The target was a PemK/MazF family toxin from a Hyphomicrobiales type II toxin-antitoxin system: MTIGFVPRRGLILVCNYDMARVPPEMRKTRRAVVMSPRSHNRRHGHGPGRCLVVPFSASAPPSLTPADIPFPAGIYGSLTVPTWAICAAVMSVSHDRLNRVVAGGTGLDESLSVTDMSRLEMGLLHALGMPPTPAR

The starting design was a minibinder of 67 residues: SSERRRTLKEIEKMSREELEEFARALLKAAGFSDKFISRFVAYPNLREKLKEIFRIIKGGEEEEENQ

Predicted structure:
């Protein structure tokens, strides 16, 4: 069931990336963290709002960069396996792609710490090709 | 999408000072920290990076137009 509320910055959710036109081969659901605040994420009229999210991946990136932010299993209850926040995959998504993380039949309401959100922002700068990682 | 295209055209015409002002407002509204914003607006090729992050922040517009 997609979320019926306006998500806050830092909230860890499940994001359905299977909305592509080639759905069977592109079906993915993954954890994601909301980067944008409620004021940005507000609904417009009767339709779903949008928010800026960064996905997590449990599969190690082929070549790790500073834009790939590691999290140990269980540091957050929403992140049950070792995972990376993939800052280069930041995307604006409809609320209709988003669901709560469910553990033991209960929807979680868990946010990344301010420190971890800062780690993601620095990773995003790297993904955009900005200092402190100048091209060689 | 006419609004996104219009804004991108305006970004092409902006002075450096206007780019910094627009970027600060855009990124603050999107929830980025003051530290992030300060580093972003100091980047020499600000126009290119501003267009890039604007498309990311507004990217849902393409999904609305196409199935």

All structures here were modeled, so every effect on binding should be read as a prediction rather than a measurement.

The site was a hydrophobic patch, formed by target L52, V90, L124, L125, L128, M130 and P131, with polar groups beside it. Binder F32, in a loop, and F36, R39 and F40, on helix 3, covered much of it. Binder Y43, in the next loop, and K49, E52 and I56, on helix 4, covered the rest. Hydrogen bonds joined binder G31 to target R9, binder S33 to target E121, and binder Y43 and K49 to the target backbone. The starting design served as the first lead.

The first mutant was T7->V + A29->E + Y43->K. T7, on helix 1, had no stable contact, and A29, on helix 2, grazed target P37 and H40. Y43 lay against target M130 and P131 and hydrogen-bonded to the backbone of target G129. Predicted binding was greatly reduced, and the binder could not be placed reliably. With three simultaneous changes, the loss could not be assigned to any one.

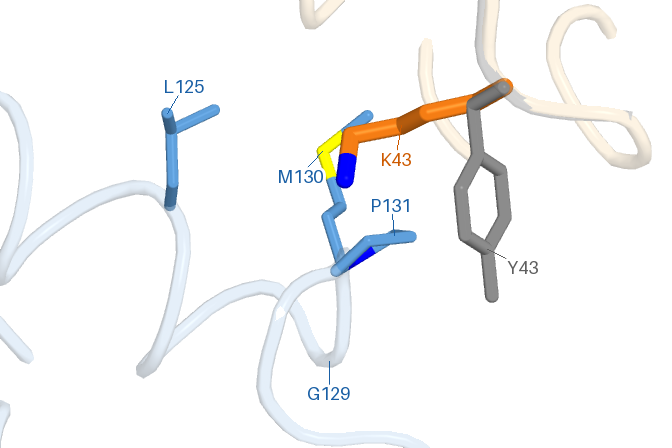
Y43->K is overlaid on the earlier pose near target G129, M130 and P131, with the old side chain gray, the new one orange and target residues blue. Throughout, dashed lines are the polar contacts of just the one model drawn; a bond that most other predictions lack is treated as absent in the text.

In R39->I + Y43->K + E65->D, the same tyrosine was replaced along with R39, which rested on target L125, and E65, which had no lasting partner. This mutant was superior by the score and became the current lead. I39 packed against target M122 as well as L125, K43 kept only the contact with target M130, and binder K49 gained packing on target L128. A branched hydrocarbon plausibly suited the methionine and leucine better than a charged arginine did, although I39 was never tested alone.

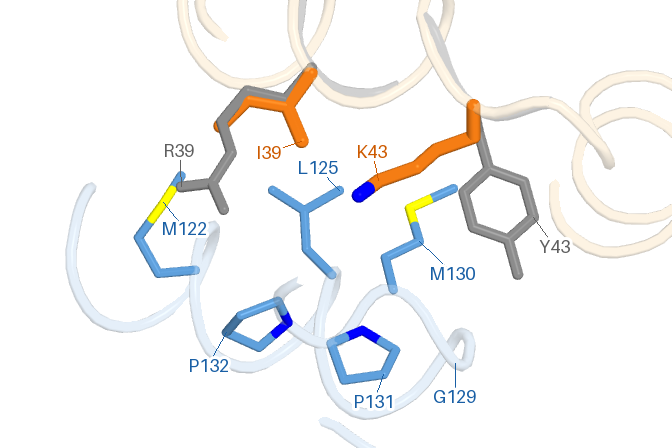
R39->I + Y43->K is shown with target M122, L125, M130 and P131.

F32->Y + F36->A + K49->V altered three interface residues. Both phenylalanines touched target E121 and L124, with F32 also reaching target L52 and F36 target L125. K49 lay along target L128 and M130 and hydrogen-bonded to the backbone of the former. The mutant was far inferior by the score and had no dependable pose. An added hydroxyl in a nonpolar site, a cavity in place of a ring and a lost hydrogen bond were all possible causes.

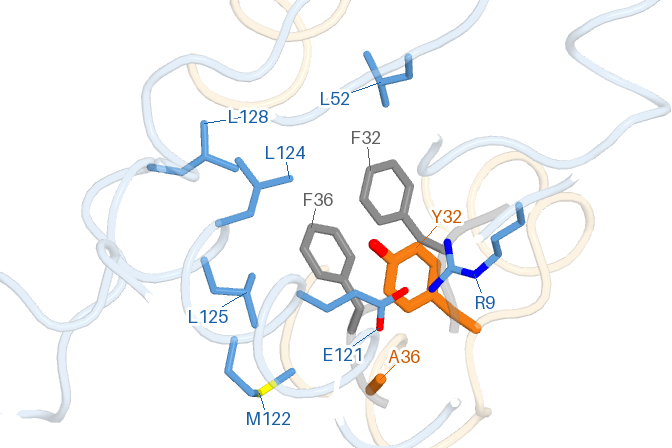
F32->Y + F36->A is overlaid on the earlier pose near target L52, E121, L124 and L125.

Next came G31->R + I57->Q + E61->R. G31 bonded through its backbone to target R9, I57 lightly brushed target H40, L52 and S92, and E61 had no regular contact. Predicted binding was sharply reduced, leaving the complex uncertain. Arginine at position 31 may have repelled target R9 or strained the loop, while glutamine may have weakened the packing of helix 4.

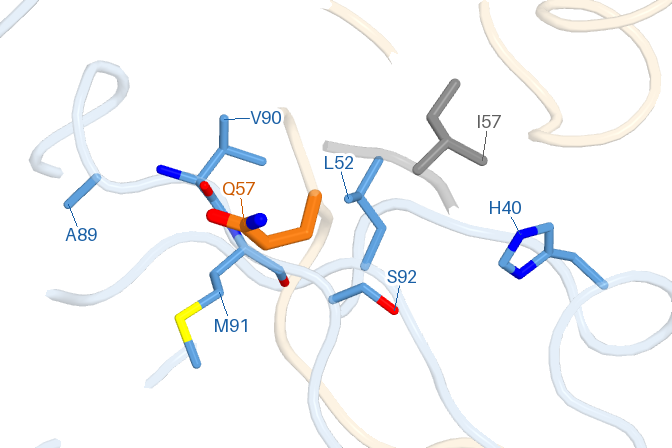
I57->Q is superimposed on the earlier pose beside target H40, L52 and S92.

The single mutation E61->D shortened an acidic side chain in the binder's tail that had no steady partner on the target. Predicted binding was essentially unchanged, and the current lead was retained. Aspartate kept the charge and likewise made no lasting contact.

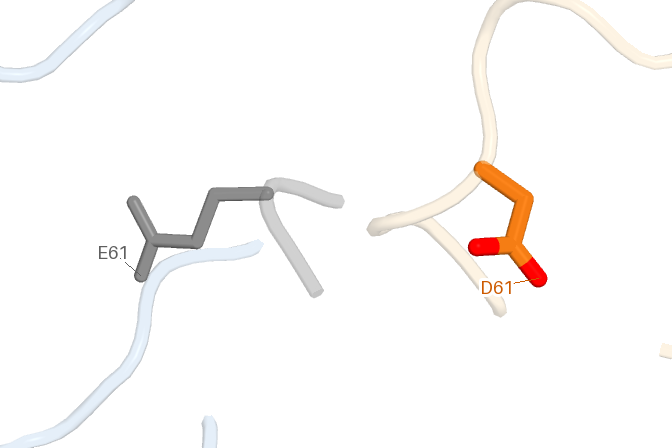
E61->D is shown with no target residue near enough to draw.

A30->L + F36->H + I57->A combined a change to the ring on target E121, L124 and L125 with changes at two marginal contacts. A30 skimmed target M35, S36, P37 and H40, and I57 skimmed target H40, L52 and S92. By the score, the result was far inferior, and no reliable complex emerged. Histidine may have been too polar for the leucine patch, though crowding at position 30 or lost bulk at 57 could also have mattered.

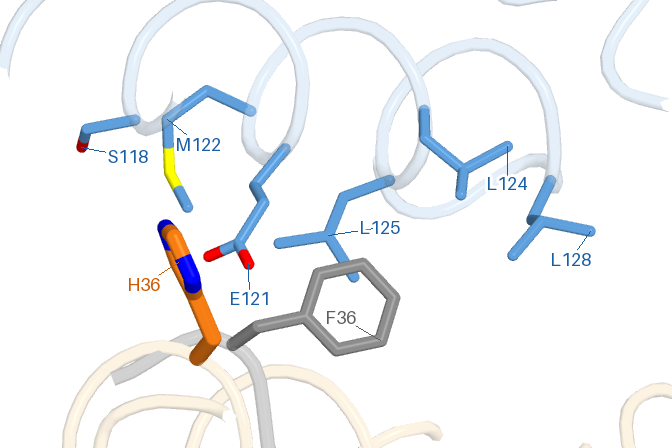
F36->H is overlaid on the earlier pose near target E121, L124 and L125.

G31->N + S33->H + K49->F replaced three hydrogen-bonding residues. G31 bonded to target R9, S33 to target E121 through both backbone and side chain, and K49 to the backbone of target L128. Predicted binding was greatly reduced, and the binder's position became doubtful. Phenylalanine could not donate lysine's hydrogen bond, and the larger loop residues probably fitted poorly where glycine and serine had brought the backbone close to the target.

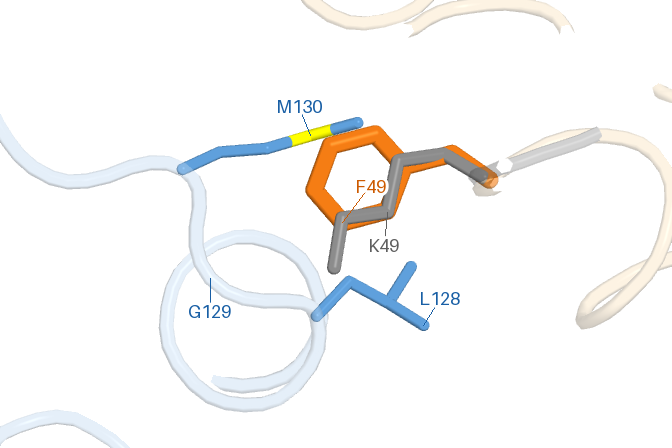
K49->F is set on the earlier pose beside target L128, G129 and M130.

F40->Y added one hydroxyl to a ring that lay against target L125 and M130 in the current lead. The mutant was far inferior by the score, with no trustworthy pose. Here a single mutation was responsible. The likely reason was that the hydroxyl entered a snug, nonpolar space with neither room nor a hydrogen-bond partner for it.

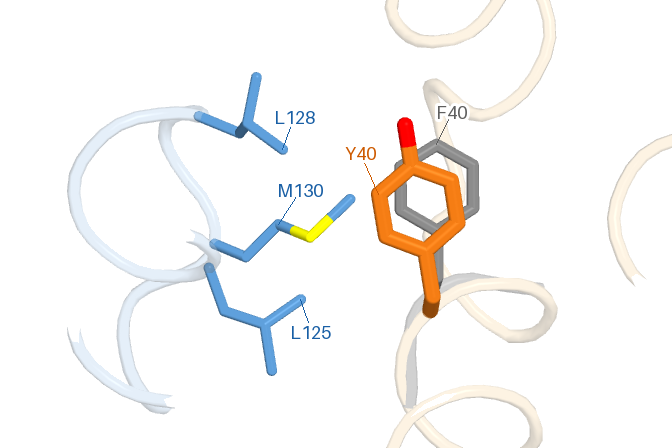
F40->Y is overlaid on the earlier pose among target L125, L128 and M130.

K49->D + E52->A + I53->L changed the helix 4 residues around target L128. K49 bonded to its backbone and packed against it and target M130, E52 leaned on it, and I53 only just reached it. Predicted binding was much reduced, and no clear binding mode remained. The shorter side chains at 49 and 52 may have uncovered the leucine, besides removing the hydrogen bond.

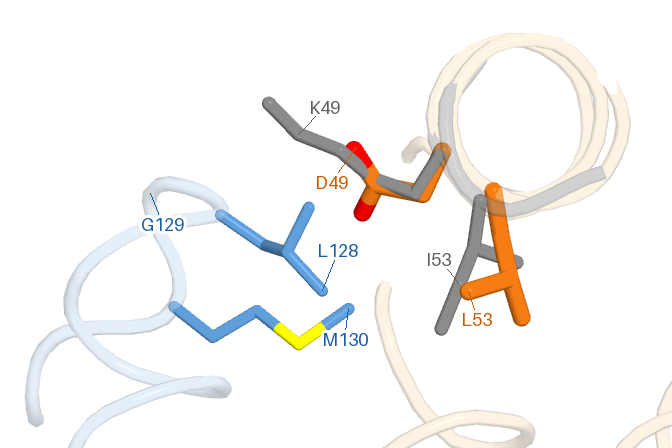
K49->D + I53->L is superimposed on the earlier pose near target L128, G129 and M130.

K35->A trimmed a helix 3 lysine that rested against target M122. The score was about level, so the mutation was not carried forward. Alanine lost the contact, which suggested that this piece of packing had contributed little.

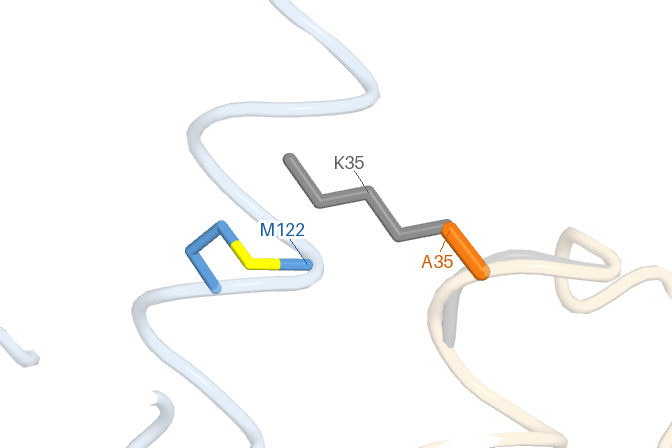
K35->A is shown beside target M122.

In K35->F + F36->Y + K58->R, the original residues touched target M122 (K35), target E121, L124 and L125 (F36) and, faintly, target R50 (K58). Predicted binding was severely reduced, and the binder had no settled placement. A hydroxyl at position 36 might have been as awkward as one at 40, but the other two mutations could not be excluded.

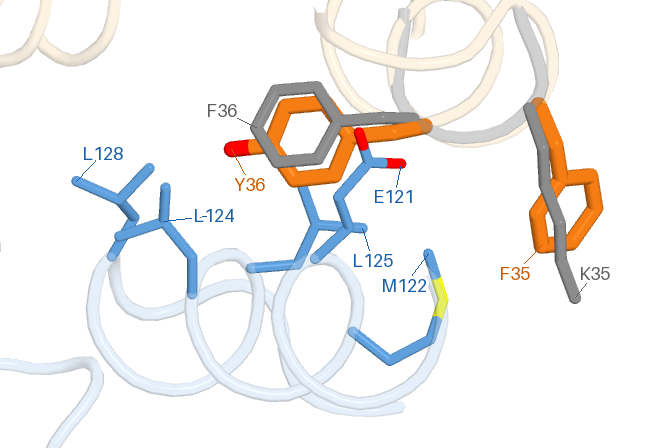
K35->F + F36->Y is overlaid on the earlier pose near target E121, M122, L124 and L125.

G31->D + E52->Y + I56->N involved the backbone bond to target R9, the packing on target L128 and the packing on target V90, respectively. This combination was far inferior by the score and gave no credible pose. Any attraction between aspartate and target R9 was evidently insufficient. Loss of glycine's flexibility, added bulk at 52 or a polar amide against valine could each have been costly.

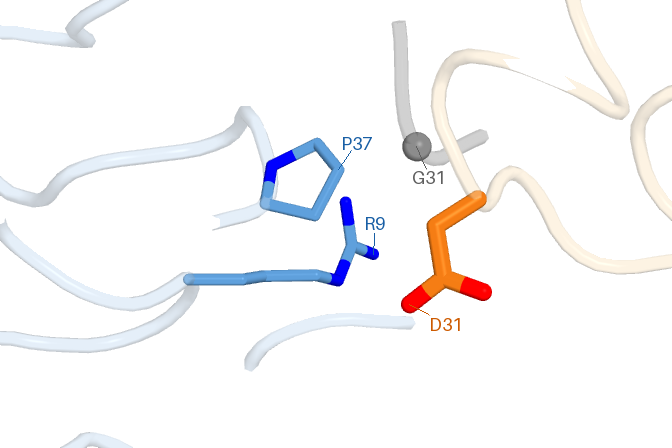
G31->D is set on the earlier pose near target R9 and P37.

A29->F + E52->K + E62->L followed. A29 grazed target P37 and H40, E52 lay on target L128, and E62 had no stable partner. Predicted binding was greatly reduced. A pose was nevertheless obtained, with F29 against target H40, K52 still on target L128 and L62 unengaged. These contacts did not explain the loss.

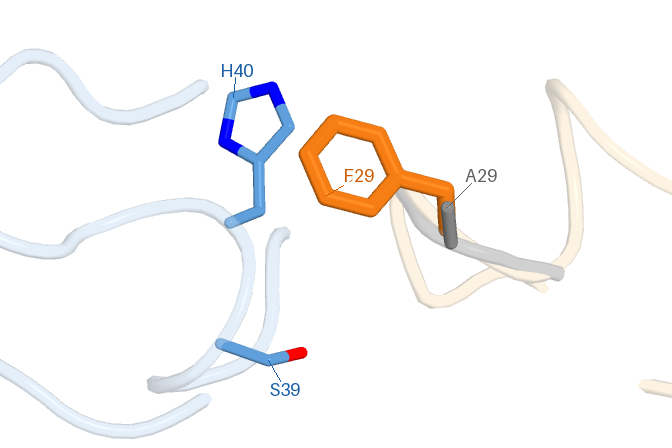
A29->F is shown with target S39 and H40.

A29->E changed only the alanine at the fringe of target P37 and H40. Predicted binding was improved, and this mutant became the current lead, retaining I39, K43 and D65. E29 both packed against target H40 and hydrogen-bonded to it, so glutamate appeared to supply the reach and the acceptor that alanine lacked. In this lead, binder K43 also bonded to the backbone of target P131, and binder E61 formed a salt bridge with target R50. Since A29->E and Y43->K now coexisted, the first mutant's loss probably reflected T7->V or the different background, which still had R39.

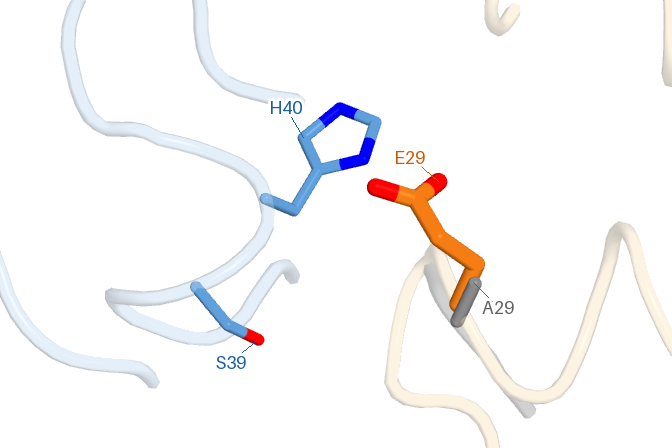
A29->E is shown with target S39 and H40.

K49->D, made alone, exchanged the lysine that spanned target L128 and M130 and bonded to the L128 backbone. It was far inferior by the score, and the complex could not be modeled with confidence. Aspartate was presumably too short to reproduce the packing, and its side chain could not donate to a backbone carbonyl. The valine and phenylalanine tried earlier had also lacked a donor.

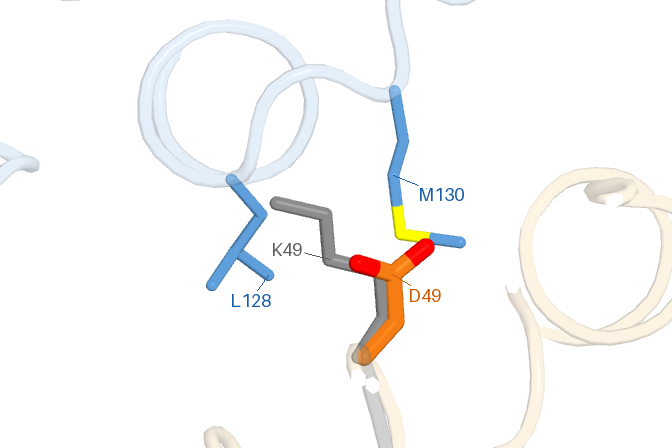
K49->D is overlaid on the earlier pose beside target L128 and M130.

K43->F + E52->D + I56->S replaced the lysine at target M130 and P131 and shortened the residues lying on target L128 and V90. Predicted binding was strongly reduced, with no convincing pose. Thinner coverage of the hydrophobic patch was one reasonable explanation. Both mutants with a polar residue at 56 had fared poorly, though neither isolated that change.

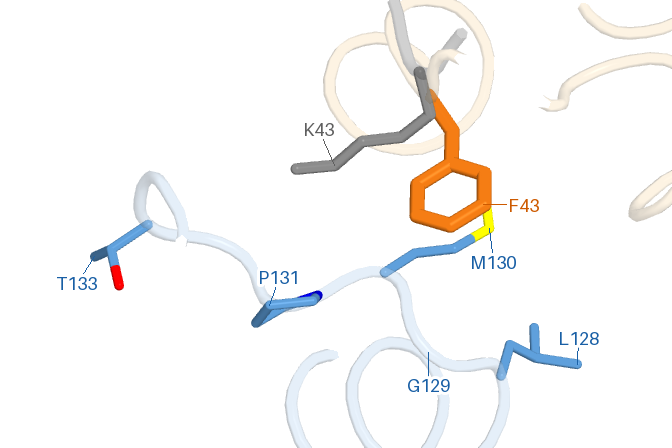
K43->F is superimposed on the earlier pose near target G129, M130 and P131.

K9->R + L26->F + E61->D altered two helical residues without steady target contacts, together with the glutamate paired with target R50. Predicted binding was about the same, and the current lead stood. None of the new residues engaged the target consistently, so the salt bridge was lost at no evident cost.

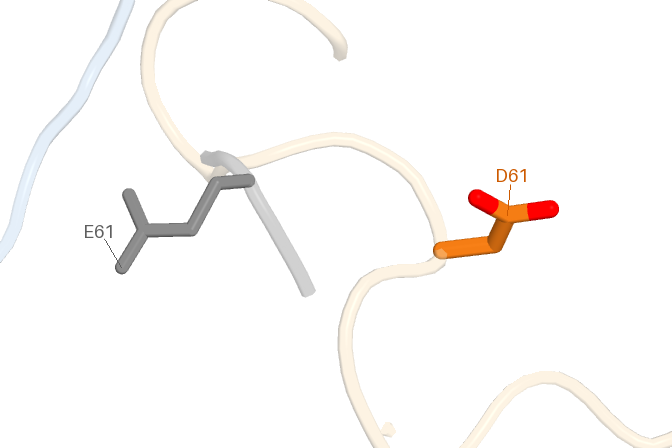
E61->D from this triple mutant is shown with no target residue in drawing range.

E61->D was then made by itself in the current lead, where E61 paired with target R50. Predicted binding was effectively unchanged, and the mutation was not kept. The salt bridge again disappeared, implying that it was worth little, as is common for ion pairs exposed to water.

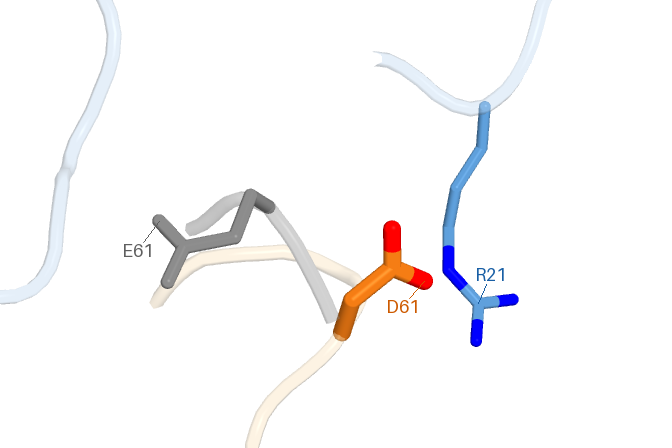
E61->D is shown with target R21.

E62->G removed the side chain of a tail residue that had no persistent target contact. The mutant was comparable to the current lead by the score and did not replace it. Glycine found no partner either, consistent with a position outside the interface.

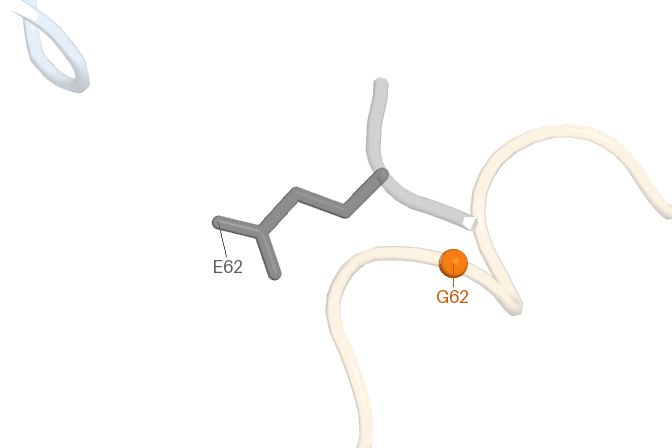
E62->G is shown with no target residue close enough to include.

The best design carried A29->E + R39->I + Y43->K + E65->D. It was far superior to the start by the score, and its interface was predicted with confidence. Its sequence was: SSERRRTLKEIEKMSREELEEFARALLKEAGFSDKFISIFVAKPNLREKLKEIFRIIKGGEEEEDNQ

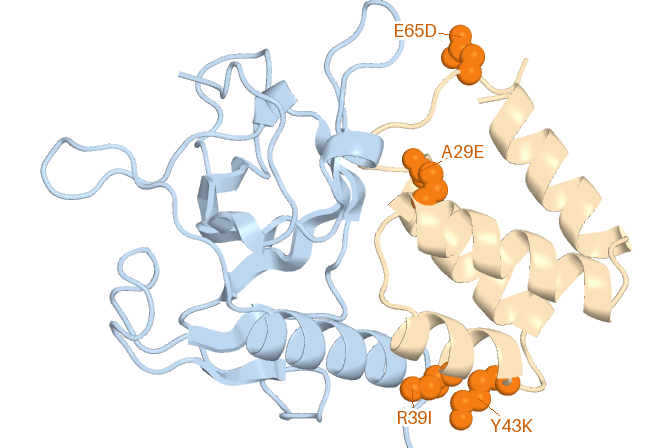
The whole complex is shown with the target pale blue, the binder pale orange and the side chains that differ from the start as orange spheres.

For this target, the predictions favored a hydrophobic center, with binder F32, F36, I39 and F40 over target L52, M122, L124, L125 and M130, flanked by binder E52 on target L128 and binder I56 on target V90. Around it they favored well-placed hydrogen bonds: a glutamate at binder position 29 for target H40, a compact G31 and S33 loop for target R9 and E121, and a long donor at position 49 for the backbone of target L128. Binder K43 was accommodated beside target M130 and P131. Single mutations supported the choices at 29, 40 and 49, whereas the others rested on contacts and combined changes.

The clearest things to avoid were a hydroxyl on binder F40 and a short acid in place of K49. Less directly, the predictions disfavored smaller or more polar residues at 36 and 56, and any side chain tried at 31. Binder positions 35, 61 and 62 tolerated the single changes made there, even when a modeled contact was lost.